Target, a bacterial four-helix bundle protein: MTKSAEAMKLRTKEFALRVIKMVRSLPKDFAAQTIGKQVLRSATSVGANYRAASRGRSAAEFRAKIGIVLEECDETAYWIELVRDSGILPPTRLVPLLQEASEITAMMVASLNTSKRNNP

Starting design, a 63-residue minibinder: SRAELERQLRAARVDKKEQSRIGLEADKLYPAGKITKAEQDQAVQNAADGWREFVKIQMKLLQ

The site is a helical face of the target, met by two binder helices. From the first, Arg13 and Lys16 form salt bridges with target Asp74, Leu24 rests on target Ala64, and Asp27 pairs with target Arg63. From the second, Trp51 lies against target Leu70, Asp74, Thr105 and Val109, while Val55, Met59 and Leu62 cover the stretch from target Leu98 to Ala106. None of these binders has been made or assayed, so all structures and outcomes are predictions. Each trial edits the current lead, initially the starting design.

Trial 1 combines Leu24Phe and Leu62Glu, replacing leucines that sit against target Ala64 and Leu98, respectively. The variant underperforms in silico by a wide margin and has no reliable binding pose. A phenyl ring may fit poorly against the alanine, and glutamate may be unwelcome beside a hydrophobic side chain, but the two effects cannot be separated.

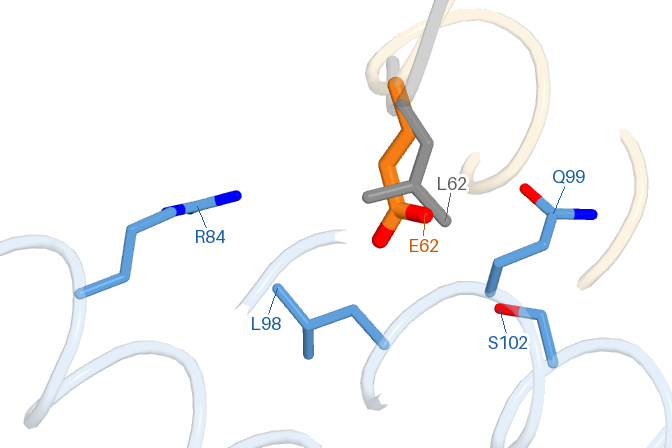
Leu62Glu, laid onto the earlier pose near target Arg84, Leu98, Gln99 and Ser102, with the old side chain gray, the new one orange and target residues blue. In every panel, a dashed line is a polar contact in that particular model; a bond that most other predictions lack is treated as absent in the text.

Trial 2 makes Arg52His in the second helix, where the arginine only grazes target Val109 and Asn113. The edit is predicted to destabilize the complex greatly, and the binder can no longer be placed with confidence. The old contacts are too light to explain this, although a rigid ring near the backbone may be harder to accommodate than a flexible chain.

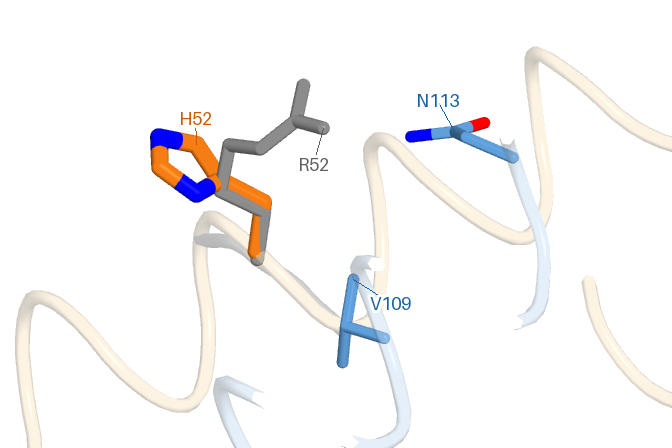
Arg52His, laid onto the earlier pose beside target Val109 and Asn113.

In trial 3, Leu24Ile exchanges the leucine on target Ala64 for its isomer. This variant strongly underperforms the current lead in silico, with no dependable pose. Since size and hydrophobicity are essentially unchanged, shape is the likely cause: isoleucine branches closer to the backbone, which suits a helix less well and may spoil the fit against the alanine.

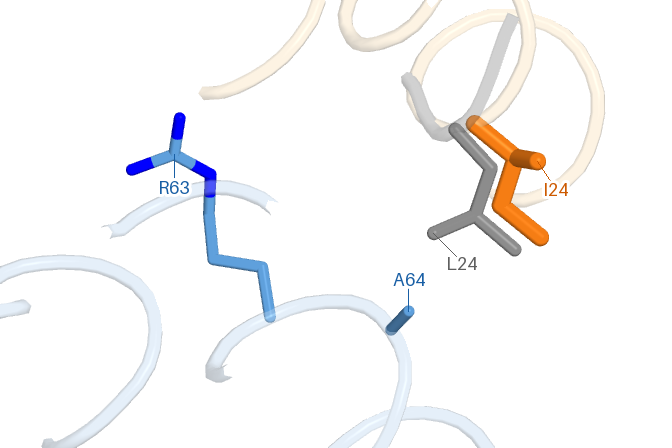
Leu24Ile, laid onto the earlier pose beside target Arg63 and Ala64.

Trial 4, Gln45Asn, shortens a second-helix residue that has no consistent contact with the target. A large destabilization of the complex is predicted, and the pose becomes uncertain. Contacts do not account for the result; asparagine's weaker preference for helices may contribute.

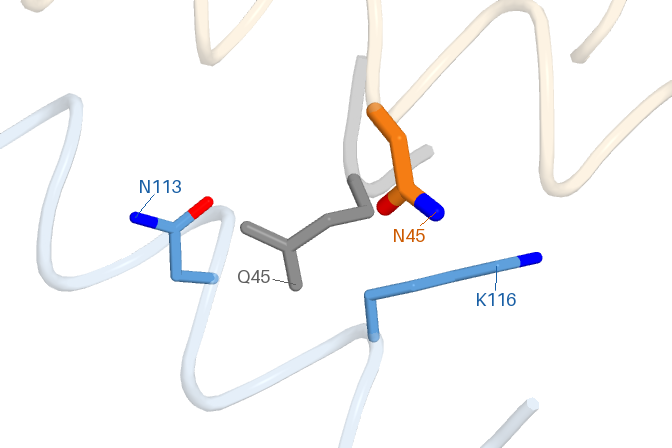
Gln45Asn, shown with target Asn113 and Lys116.

Trial 5 introduces Val44Asp where the valine leans on target Arg63. The variant underperforms in silico. Although aspartate could in principle pair with arginine, no trustworthy pose emerges. The position probably favors nonpolar contact with the arginine's hydrocarbon stem, which a short carboxylate supplies poorly.

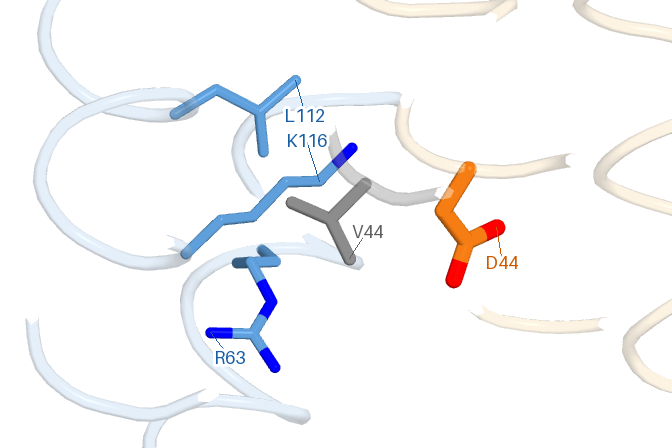
Val44Asp, shown with target Arg63, Leu112 and Lys116.

In trial 6, Arg52Ala trims the arginine that brushes target Val109 and Asn113 to a methyl group. The edit is predicted to stabilize the complex greatly, and the variant becomes the current lead. Ala52 itself only skims target Val109, but the binder shifts: its Asp41 and Val44 now meet target Lys116, and its Gln45 forms a hydrogen bond to target Asn113. Removing a bulky, charged side chain apparently lets the neighboring part of the helix settle onto the target.

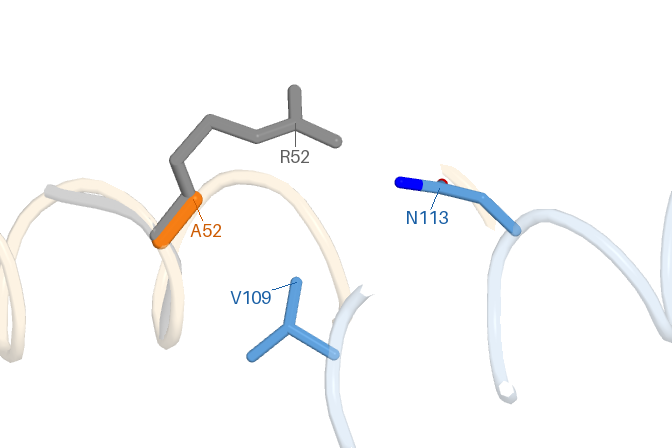
Arg52Ala, shown with target Val109 and Asn113.

Trial 7 makes Ala48Thr one helical turn away, where the alanine contacts target Leu112. It outperforms the current lead in silico and is carried forward. Thr48 keeps that contact, while binder Asp41 and Gln45 lose their packing against target Lys116, and binder Trp51 loses target Val109. The larger threonine may fill the space beside the leucine better, though the contacts alone do not explain the gain.

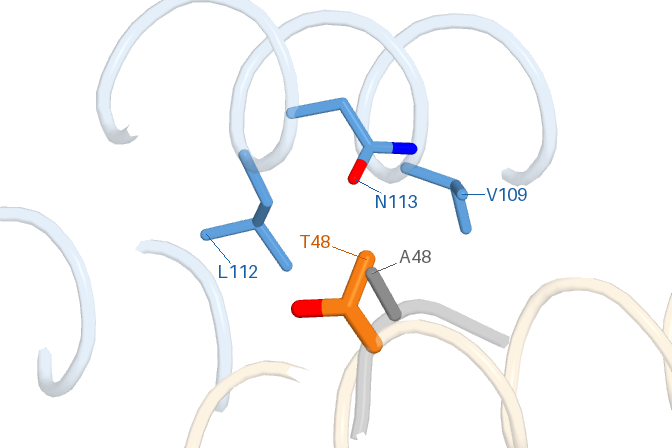
Ala48Thr, shown with target Val109, Leu112 and Asn113.

Trial 8 places Gln8Arg in the first helix, at a position with no lasting target contact. The variant performs about as well as the current lead in silico and is not retained. The arginine finds no partner either, and binder Lys16 loses a salt bridge to target Glu71. Extra positive charge seems to offer little when it is out of the target's reach.

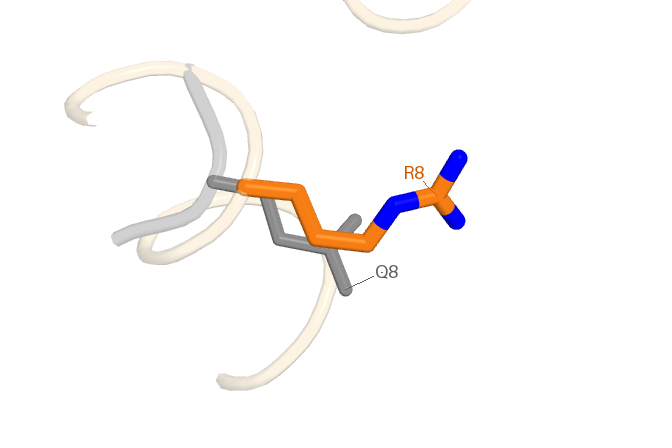
Gln8Arg, with no target residue close enough to be drawn.

In trial 9, Asp27Ala replaces the aspartate that lies against target Ala60 and forms a salt bridge with target Arg63. The predicted effect is a large destabilization. Ala27 makes only glancing contact with target Ala64, and packing is lost between binder Leu24 and target Ala64 and between binder Met59 and target Ser102. The charge pair probably anchors this end of the binder and helps align more distant contacts.

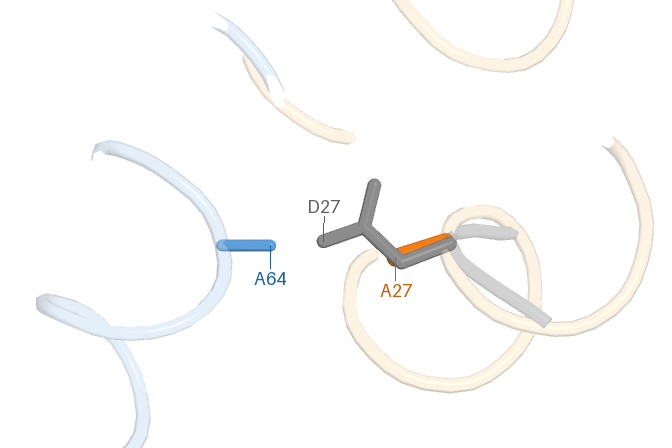
Asp27Ala near target Ala64, with the old binder laid onto the new pose.

Trial 10 pairs Ala52Leu with Leu62Ser. The alanine lightly touches target Val109, and the leucine rests on target Leu98 and Gln99. In silico the pair underperforms severely, leaving no credible pose. Renewed bulk at binder position 52 may undo the benefit of alanine, and serine offers less packing surface than leucine, but neither edit is tested alone.

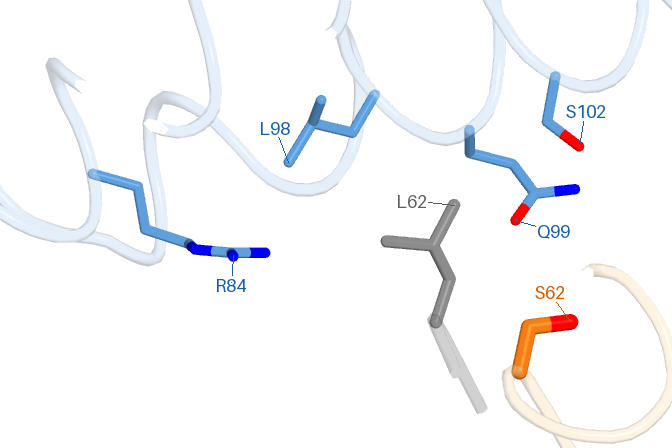
Leu62Ser, shown with target Arg84, Leu98, Gln99 and Ser102.

Trial 11 combines Asp41Pro, at a residue now without a steady target partner, and Phe54Leu, whose original ring lies against target Asp74. Together they are predicted to destabilize the complex substantially. Pro41 makes no regular contact, Leu54 still meets target Asp74, and binder Arg13 gains a salt bridge to target Glu81. However, binder Val44, Trp51 and Val55 lose contact with target Arg63, Thr105 and Ser102, respectively. Either proline's backbone constraint or the loss of the aromatic ring could unseat the second helix.

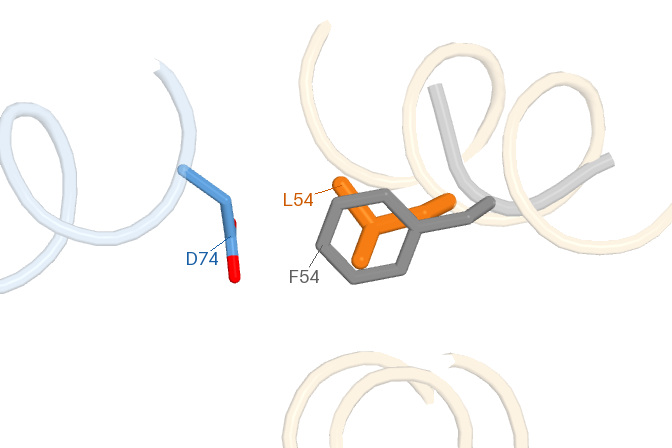
Phe54Leu, shown with target Asp74.

Trial 12 makes Ala52Met and Met59Thr. The alanine grazes target Val109, while the original methionine spans target Ser102 and Glu103. The variant underperforms heavily in silico. Met52 and binder Trp51 both pack against target Val109, and Thr59 hydrogen-bonds to target Ser102, but binder Thr48 and Val55 lose their hold on target Leu112 and Ser102, respectively. A long side chain at position 52 may prop the helix away from the target, although the shorter reach of Thr59 could also be responsible.

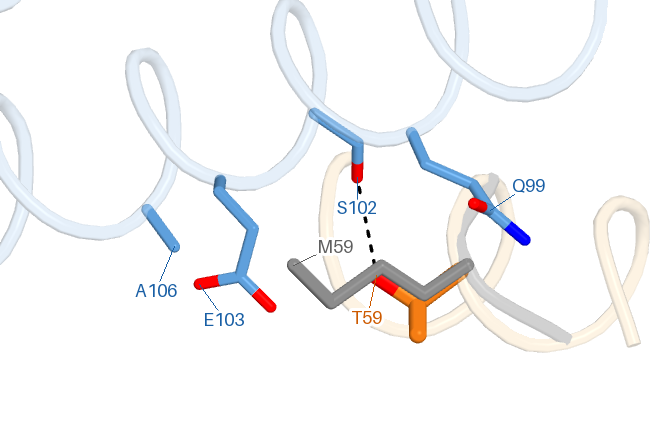
Met59Thr, shown with target Gln99, Ser102, Glu103 and Ala106.

In trial 13, Leu9Arg and Ala47Trp change one residue in each helix, neither in steady contact with the target. The pair is predicted to stabilize the complex, and both edits pass into the current lead. Arg9 forms a salt bridge with target Glu81, and Trp47 lies against target Arg63 and Leu112. Binder Thr48 also reaches target Asn113, while binder Gln58 loses its hydrogen bond to target Ser102. Both edits plausibly help, one by matching a charge and the other by covering nonpolar surface, but their shares are unknown.

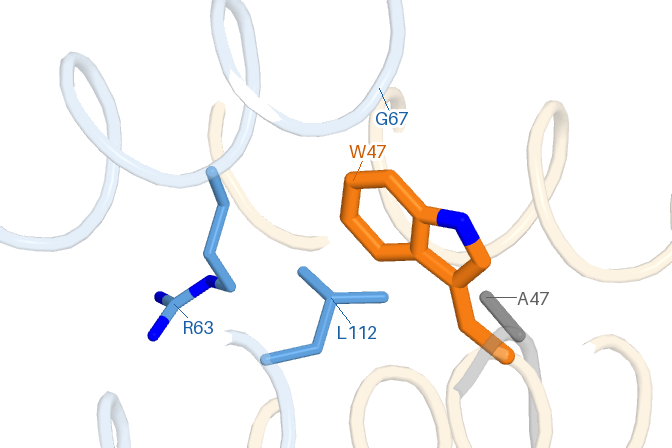
Ala47Trp, shown with target Arg63, Gly67 and Leu112.

Trial 14 joins Lys37His to Gln58Met. The lysine has no regular target contact, and the glutamine now only brushes target Asp74, Ala77, Glu81 and Ser102. Predicted stability is essentially unchanged, and the current lead stands. His37 remains unengaged, Met58 skims target Ala77 and Ser102, and binder Val55 loses contact with that serine. Neither edited position appears to bear much of the interface.

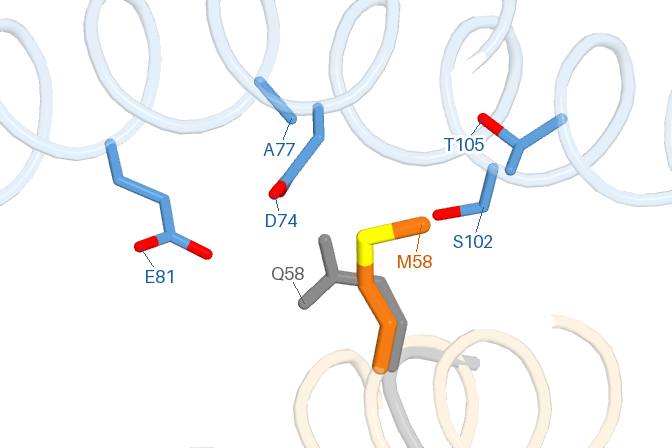
Gln58Met, shown with target Asp74, Ala77, Glu81, Ser102 and Thr105.

Trial 15 applies Leu62Gln to the leucine on target Leu98 and Gln99. The variant roughly matches the current lead in silico and is not adopted. Gln62 still packs against target Leu98 and adds hydrogen bonds to that residue's backbone and to target Ser102. These may offset the reduced hydrophobic contact, suggesting that a neutral polar side chain of sufficient length can serve here.

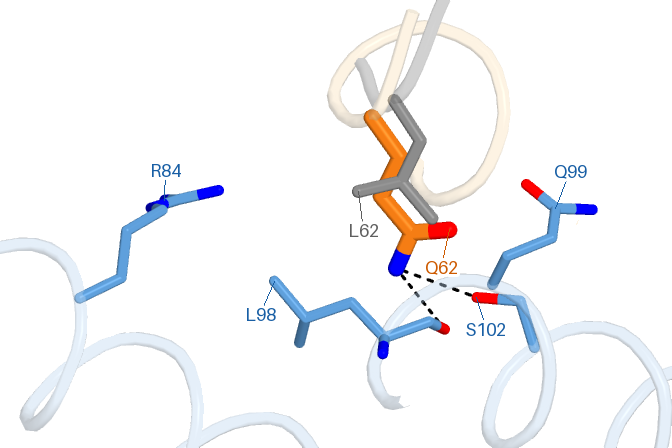
Leu62Gln, shown with target Arg84, Leu98, Gln99 and Ser102.

In trial 16, Gln58Val replaces the glutamine that lightly contacts target Asp74, Ala77, Glu81 and Ser102. The edit is predicted neither to stabilize nor to destabilize the complex appreciably, and is not kept. Val58 just reaches target Ser102; binder Gln45 gains packing against target Lys116, and binder Leu62 loses target Gln99. With glutamine, methionine and valine faring alike, position 58 seems tolerant.

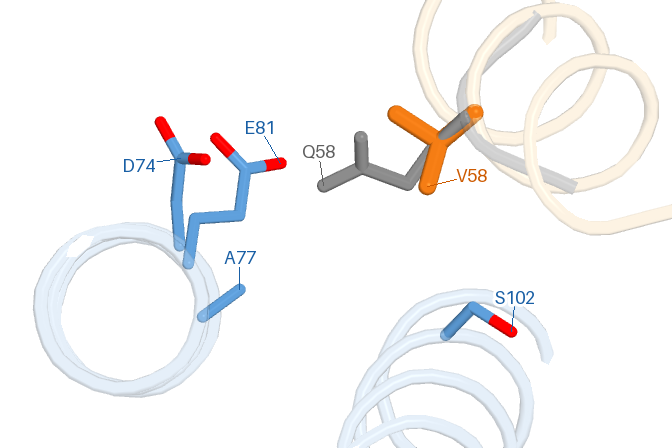
Gln58Val, shown with target Asp74, Ala77, Glu81 and Ser102.

Trial 17 combines Val44Trp and Trp47Asn. The valine contacts target Arg63 and Lys116, and the existing tryptophan contacts target Arg63 and Leu112. The variant underperforms in silico by a large margin and cannot be positioned reliably. An indole may be too large for position 44, and asparagine cannot cover the same surface at position 47; either or both could explain the loss.

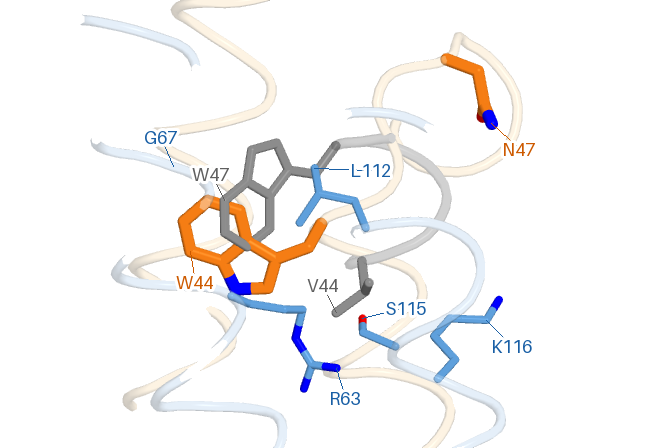
Val44Trp and Trp47Asn, laid onto the earlier pose near target Arg63, Gly67, Leu112, Ser115 and Lys116.

The best design overall is that of trial 13, carrying Leu9Arg, Ala47Trp, Ala48Thr and Arg52Ala. It far outperforms the starting design in silico, and its interface is predicted with confidence.

Its sequence is: SRAELERQRRAARVDKKEQSRIGLEADKLYPAGKITKAEQDQAVQNWTDGWAEFVKIQMKLLQ

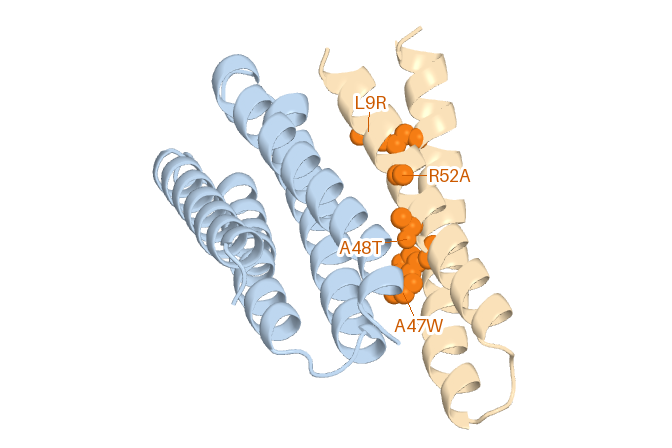
The whole final complex, with the target pale blue, the binder pale orange and side chains that differ from the start as orange spheres.

The predictions favor a binder whose first helix complements the target's charges. Binder Arg9, Arg13 and Lys16 face the acidic run of target Glu71, Asp74 and Glu81, while binder Asp27 pairs with target Arg63. Single edits support keeping that aspartate and the nearby Leu24, which fits against target Ala64.

On the second helix, the favored design presents a mostly nonpolar face. Binder Val44, Trp47 and Thr48 cover the patch formed by target Arg63, Leu112, Asn113 and Lys116, and binder Gln45 hydrogen-bonds to the lysine. The aromatic rings of binder Trp51 and Phe54 lie by target Asp74, and binder Val55, Met59 and Leu62 follow the target helix from Ala106 back to Leu98. The clearest predicted gain comes from a small side chain, alanine, at binder position 52, whereas position 58 tolerates variation and position 62 accepts glutamine.

In the binder, the predictions disfavor bulk at position 52, isoleucine at 24, loss of the acid at 27, aspartate at 44 and asparagine at 45. Proline at 41, tryptophan at 44 and smaller replacements for Trp47, Phe54 or Met59 also warrant caution, although that evidence comes only from paired edits.